User: The target is a bacterial Knr4/Smi1-like domain-containing protein: MLFENQDTPVSLAEIQSLEAELGIRFPDSLKKLFLENNGGSPIPYVLRTEDHYTTVSETLPMKSSKGRGTAIDSYKTLVLKRNLVPRQLFPFAVDSGGDYFFVDCTPSRELVYLYKADCTFGENLSNLCMSLENFWNSLVDEE

The starting design is a 65-residue minibinder: MSFEDYPYFHDTKRVEKRNLRILKKKFGAKGEEIFRELLEDASKFTDDKKEALRLMFRIIKRLRA

A model of the two together, with the target as the first chain:
């Protein structure tokens, strides 16, 4: 798995400070993403399952030297202010169309969800039925 | 300037190239024509190229679904 275009590095102390502020314990796989590839974009980048086709356009940085929207700002807006998904779900990436990928921070869960921002009928949130580690390994080239 | 409603990818050129590549993969030589038509249609709703490409990708997902 390769990431490119990483944003400014973050420390474990910064991650732990955010966990304390939000009252959430991030899964080790999510901490690893921020520590090793803050704001990076995955290669390959296509998610294709039986039920879903999309891309992972970018991961959300925990902090940015490039003026990018951060994962924390998205959590505060989408989860805390707008209450669009349960509070244990933390946003870590976006597709090219405005949909968000969330990971379940509940201990021993760590499942990835796709939130479809334009779905006004039925369920906006789809369980991708894979861990964050498996999610990165599932991405393919568009060919 | 509001952050709240839509995620914006920050690399517009990369998304544009990916949208074109996806359409060419699905439709072959017609993919480039379809790309231009979809971009023209999305541009009727916004002057912001990032927003137009975002709207285009929402259509692409349905075509590839």
């Amino acid at each position: 798995m390769l990431f490119e275009n990483q944003d400014t590095p973050v420390s474990l102390a910064e991650i732990q400070s955010l966990e304390a502020e939000l009252g959430i314990r991030f899964p080790d796989s999510l901490k690893k993403l921020f520590l090793e590839n803050n704001g990076g974009s995955p290669i390959p980048y296509v998610l294709r399952t039986e039920d879903h086709y999309t891309t992972v356009s970018e991961t959300l940085p925990m902090k940015s030297s490039k003026g990018r929207g951060t994962a924390i700002d998205s959590y505060k807006t989408l989860v805390l202010k707008r209450n669009l998904v349960p509070r244990q779900l933390f946003p870590f990436a976006v597709d090219s169309g405005g949909d968000y990928f969330f990971v379940d921070c509940t201990p021993s869960r760590e499942l990835v969800y796709l939130y479809k921002a334009d779905c006004t009928f039925g369920e906006n949130l789809s369980n991708l039925c894979m861990s964050l580690e498996n999610f990165w390994n599932s991405l393919v080239d568009e060919e | 300037m509001s952050f709240e409603d839509y995620p914006y990818f920050h690399d517009t050129k990369r998304v544009e190239k990916r949208n074109l590549r996806i359409l060419k993969k699905k439709f072959g030589a017609k993919g480039e024509e379809i790309f231009r038509e979809l971009l023209e249609d999305a541009s009727k709703f916004t002057d912001d190229k990032k927003e137009a490409l975002r709207l285009m990708f929402r259509i692409i997902k349905r075509l590839r679904a």

How does it sit?

Model: The binder's opening loop lies against target E58 and S96, its first helix runs past target S41, Y45 and E142, and its third helix meets target Y53 to T55 and D95 to D99. All structures and outcomes here are computed predictions, plausible but untested by experiment.

User: What happens with F9->L and R18->E? Binder F9 rests on target E58 and S96, and R18 on target Y45.

Model: The design ranks far worse. The pose shifts, L9 only grazes the target, and E18 lies near target E142. Charge repulsion may contribute, though the edits' effects can't be separated.

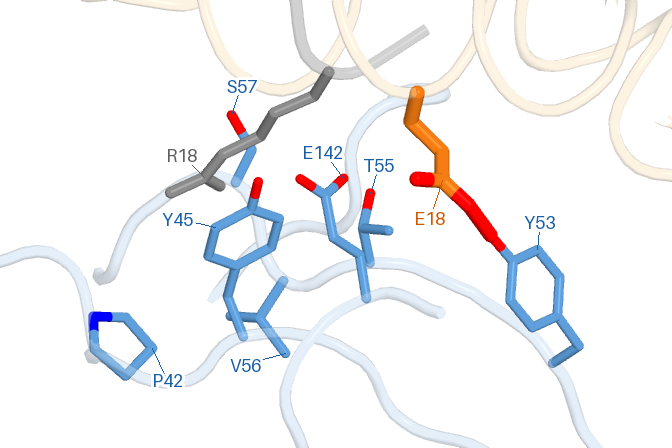
R18->E near target Y45, T55 and E142, with the old side chain gray, the new one orange and target residues blue. The close-ups each come from a single predicted structure, whose polar contacts are dashed; some don't hold up in repeat predictions, and the text doesn't count them.

User: And K61->L? This third-helix lysine touches target T54 and forms salt bridges with D95 and D99.

Model: It is predicted to bind worse. L61 reaches target Y53, but that probably cannot repay the loss of two salt bridges.

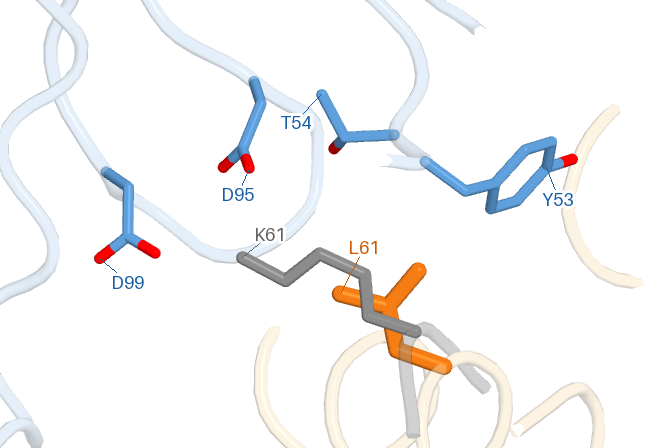
K61->L with target Y53, T54, D95 and D99.

User: On the same helix, F57 covers target T54, T55 and D95 to G97. What about F57->H?

Model: That is predicted to diminish binding sharply. H57 hydrogen-bonds to target T55 but loses T54 and D95, suggesting that broad nonpolar coverage matters more here than a polar bond.

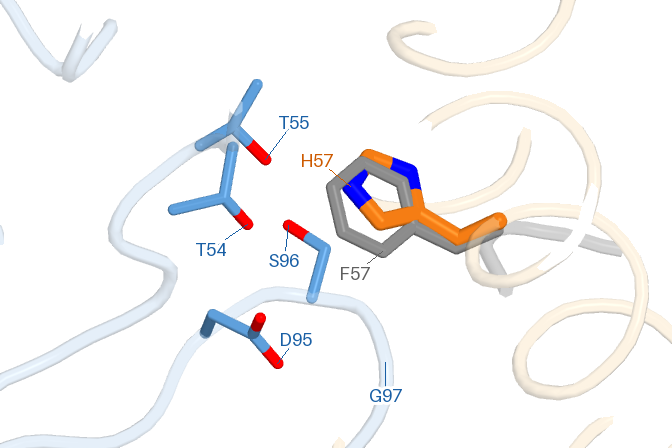
F57->H with target T54, T55, S96 and G97.

User: Take R14->K with R18->Y, in the first helix. R14 bonds to target S41, E58 and the S57 backbone, while R18 leans on target Y45.

Model: The pair ranks far worse. No reliable pose emerges, so contacts can't tell us which edit is responsible.

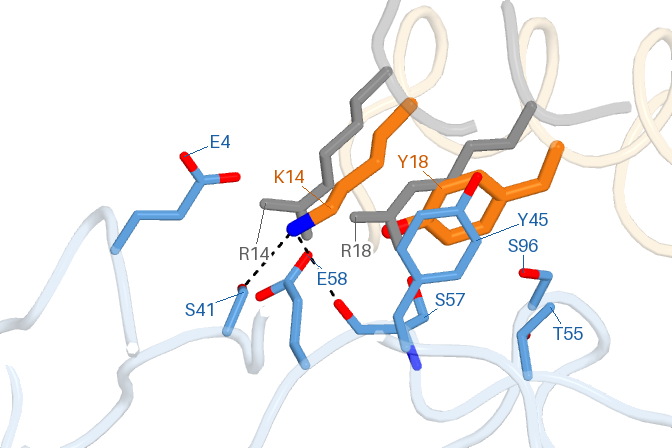
R14->K and R18->Y with target S41, Y45 and E58.

User: What about R18->Y alone, beside target Y45?

Model: It too is predicted to bind far worse, again with an uncertain pose. This edit is thus enough for a large drop, perhaps because a rigid ring fits poorly here.

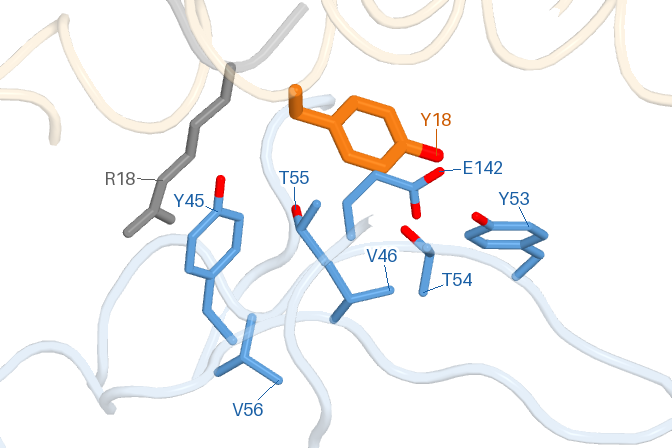
R18->Y with target Y45, Y53 and T55.

User: How does F9->K fare, replacing the loop ring that lies on target E58 and S96?

Model: It ranks worse. K9 finds no lasting contact, and binder H10 and D11 lose their backbone bonds to target E58. The ring may help seat the loop.

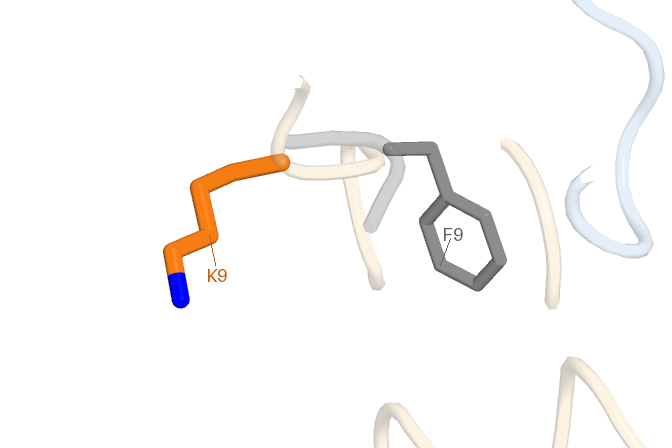
F9->K, with the old binder laid onto the new pose and no target residue near enough to draw.

User: Consider R58->Q and K61->R. R58 touches target G97 and pairs with D118, while K61 pairs with target D95 and D99.

Model: Together they are predicted to diminish binding. Q58 loses the salt bridge. R61 keeps both of its bridges but approaches the positive target K116. Either could be costly.

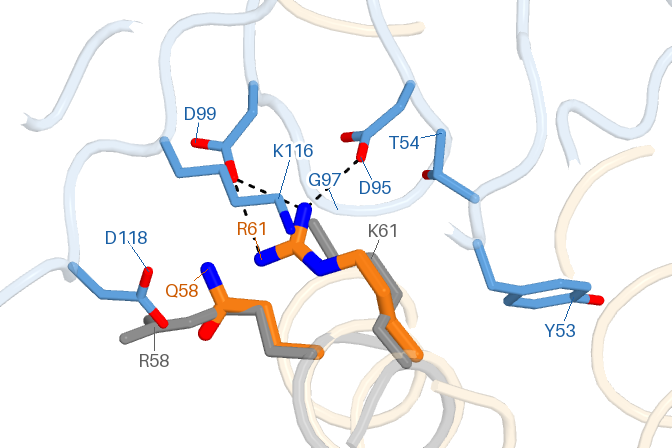
R58->Q and K61->R with target D95, D99, K116 and D118.

User: What does R18->I do at the contact with target Y45?

Model: It is predicted to boost binding, and this design becomes the incumbent. I18 still packs against target Y45, where a compact hydrophobic group plausibly fits better. Binder R14 also trades its salt bridge from target E58 to E4, while binder D11 and M1 reach target N5 and R82, respectively.

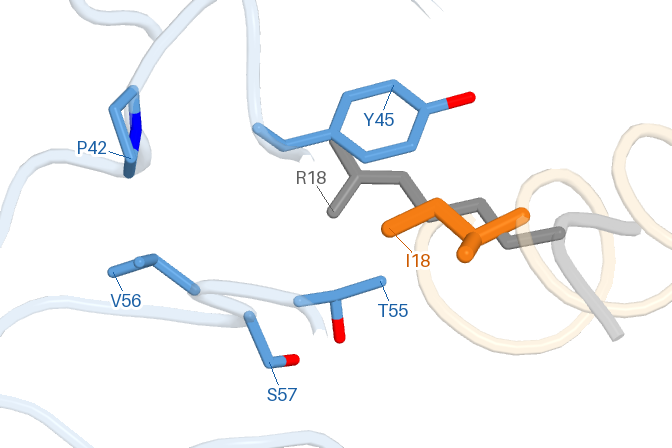
R18->I with target Y45, T55 and S57.

User: With I18 in place, what about F9->K? F9 still sits on target E58 and S96.

Model: This ranks worse than the incumbent. Binder P7 and Y8 gain contacts, but K9 makes no stable one and H10 loses its backbone bond to target E58, again suggesting that the ring supports the loop.

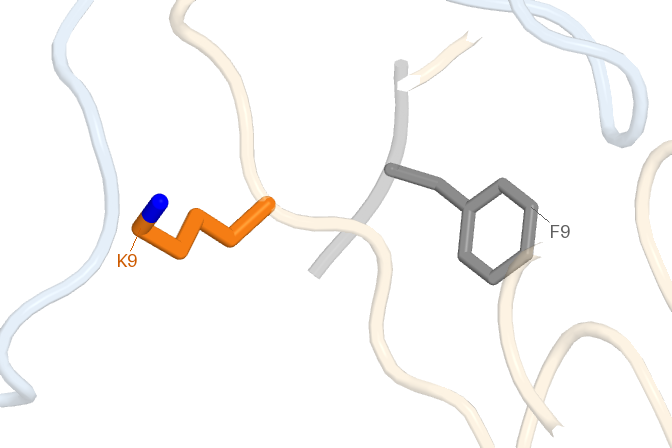
F9->K, with the old binder overlaid on the new pose and no target residue within drawing range.

User: Next is R14->K with R64->N. R14 pairs with target E4 and bonds to the backbone of P42, V56 and S57. R64, on the third helix, touches target Y53 near the like-charged R48.

Model: The design is predicted to bind worse. N64 gains a backbone bond to target R48, but K14 bonds only to target S41 and S57. Losing arginine's wider network is a plausible cause, though neither edit is isolated.

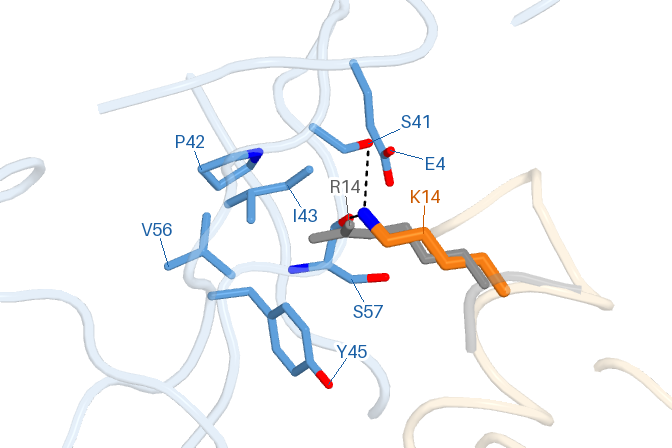
R14->K with target E4, S41, P42, V56 and S57.

User: And Y6->K with F57->W? Y6, in the loop, just brushes target Y100, while F57 covers target T54, T55, D95 and S96.

Model: These rank far worse. K6 has no persistent partner, and W57 exchanges target D95 for G97. The larger ring may sit awkwardly, but the contacts don't explain so large a drop.

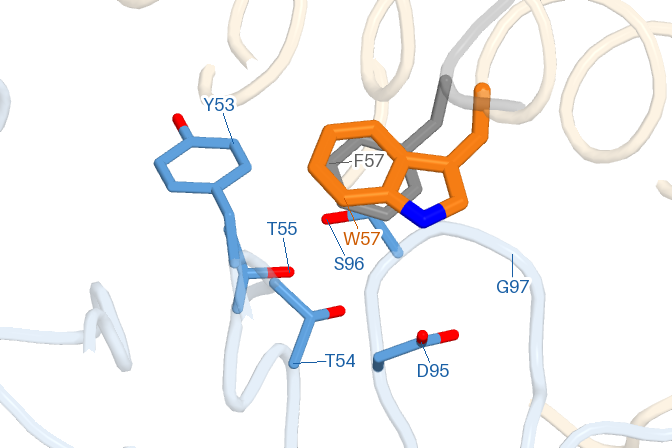
F57->W with target T54, T55, D95, S96 and G97.

User: What of K25->E with F57->M? K25, in the first helix, lies against target E142 and E143, and F57 against the patch around target T55 and S96.

Model: Predicted binding is far worse, with no dependable pose. An acid facing two acids could repel, and methionine lacks the flat ring, but both explanations are inferences.

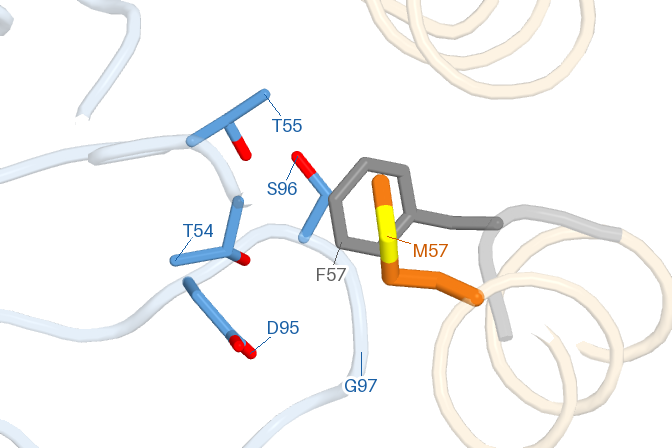
F57->M with target T54, T55, D95 and S96.

User: How about R54->N and K61->E? R54, on the third helix, bonds to the backbone of target G97, and K61 pairs with target D95 and D99.

Model: This combination ranks far worse, and its placement is uncertain. E61 would probably repel both aspartates, although shortening residue 54 may also matter.

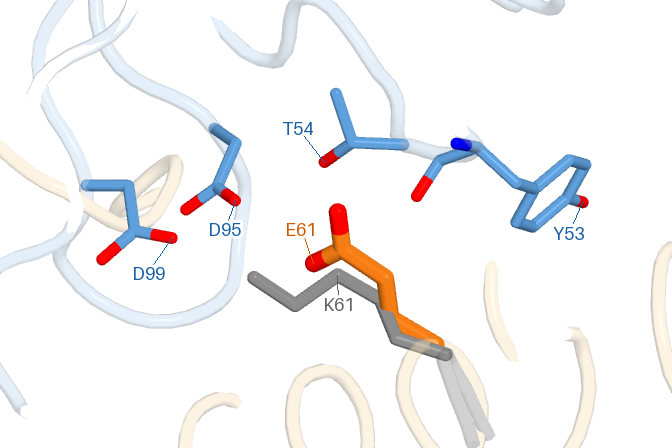
K61->E, laid onto the earlier design's pose, with target D95 and D99.

User: Binder I18 packs against target Y45. What does I18->E do?

Model: It is predicted to diminish binding greatly. E18 hydrogen-bonds to target Y45 but sits near E142, which binder K25 no longer touches. Like-charge repulsion would fit both designs containing E18.

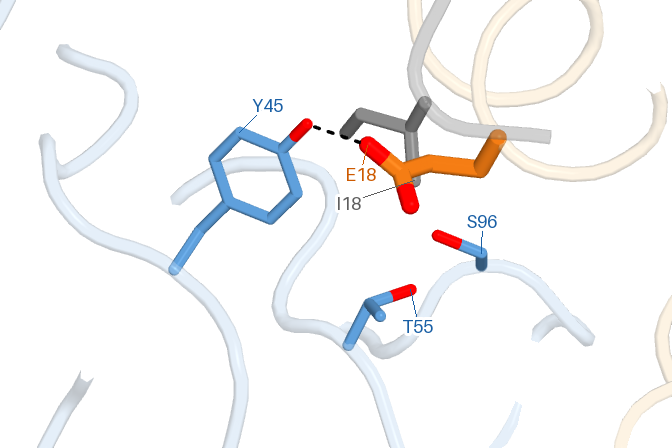
I18->E with target Y45, T55 and S96.

User: Suppose we pair R14->E with F57->W. R14 has its salt bridge to target E4, and F57 its patch around target T55.

Model: The design is predicted to bind far worse and has no trustworthy pose. Reversing the charge beside target E4 looks unfavorable, but W57 appears in another large drop and may share the blame.

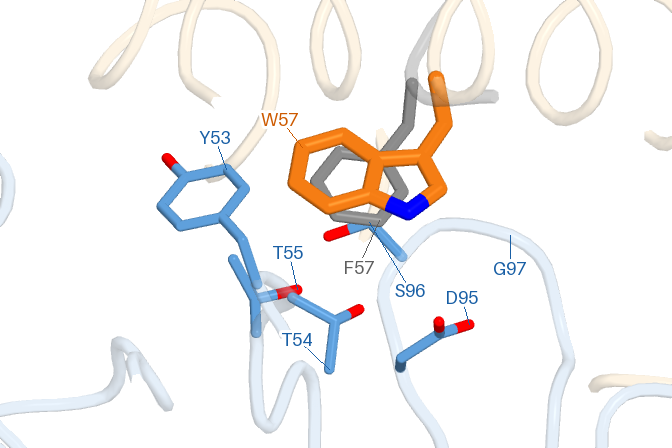
F57->W with target Y53, T54, T55 and S96.

User: What about D11->N, in the loop? D11 hydrogen-bonds to target N5 and, through its backbone, to E58.

Model: It ranks about the same, so the incumbent stays. N11 keeps the backbone bond and loses the one to target N5, which suggests that the latter adds little.

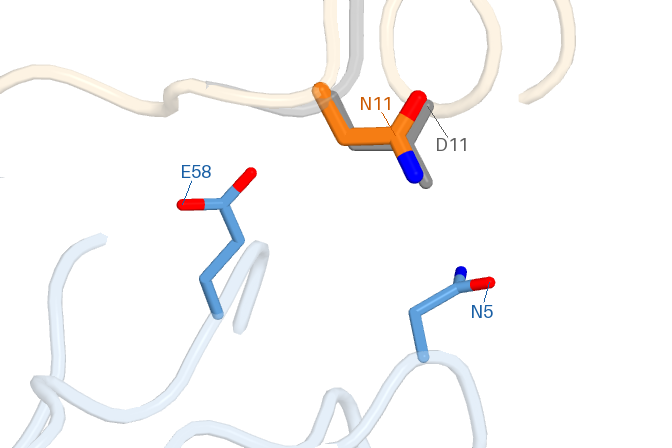
D11->N with target N5 and E58.

User: And H10->P with R64->M? H10 touches target R68 and makes a backbone bond to E58. R64 rests on target Y53, near R48.

Model: This design is predicted to bind better and becomes the incumbent. The pose shifts, and P10 nestles against target S57, E58, V94 and S96. M64 keeps target Y53 and makes a backbone bond to R48. Proline may stiffen the loop and methionine may relieve repulsion, but neither can be credited alone.

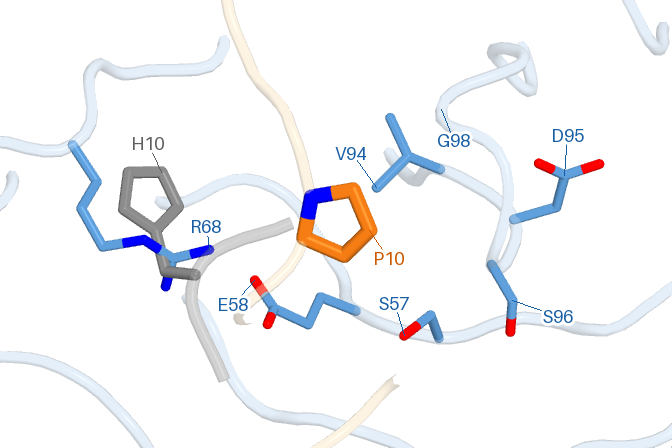
H10->P with target S57, E58, V94 and S96.

User: What about R14->A with I22->F? R14 holds target E4, S41 and S57, while I22, further along the first helix, skims target Y53, T55 and E142.

Model: They rank far worse than the incumbent. F22 packs against target Y45, T55 and E142, but A14 loses its hold on the target. The missing arginine could explain this, as could crowding by the new ring.

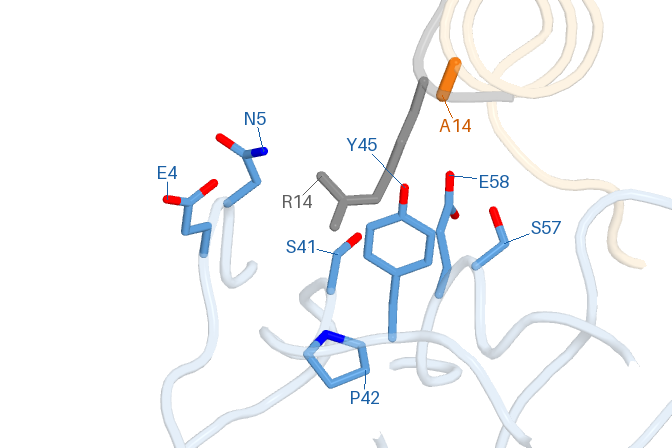
R14->A with target E4, S41 and S57.

User: Which design is best overall, and what does this target want?

Model: The best carries H10->P, R18->I and R64->M. It ranks better than the start and has a confidently predicted interface: MSFEDYPYFPDTKRVEKINLRILKKKFGAKGEEIFRELLEDASKFTDDKKEALRLMFRIIKRLMA

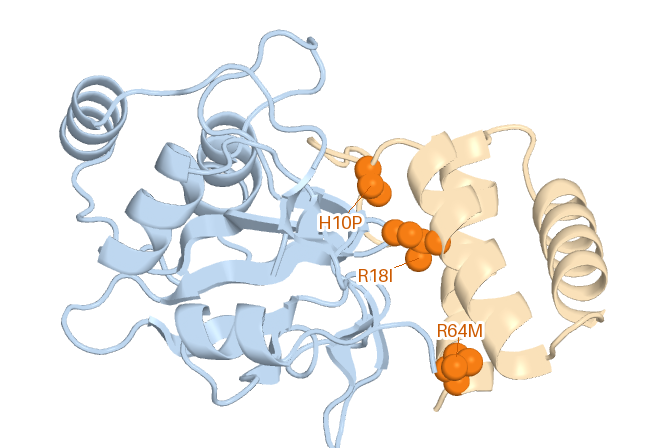
The final complex, with the target pale blue, the binder pale orange and side chains that differ from the start as orange spheres.

On the binder's third helix, the predictions favor phenylalanine at 57 over target T54, T55 and D95 to G97, and lysine at 61 facing target D95 and D99. On the first helix, they favor a compact hydrophobic residue at 18 against target Y45, and in the loop, phenylalanine over lysine at 9. Position 11 accepts aspartate or asparagine.

Evidence from paired edits is less direct. It supports arginine at 14 by target E4 and S57, arginine at 58 by target D118, and proline at 10 together with methionine at 64, the latter beside target R48 and Y53.

The predictions argue against tyrosine or glutamate at 18, histidine at 57 and leucine at 61, and more tentatively against tryptophan or methionine at 57 and acids at 14, 25 or 61. This largely acidic surface seems to want positive charges facing its carboxylates, with snug nonpolar side chains between them.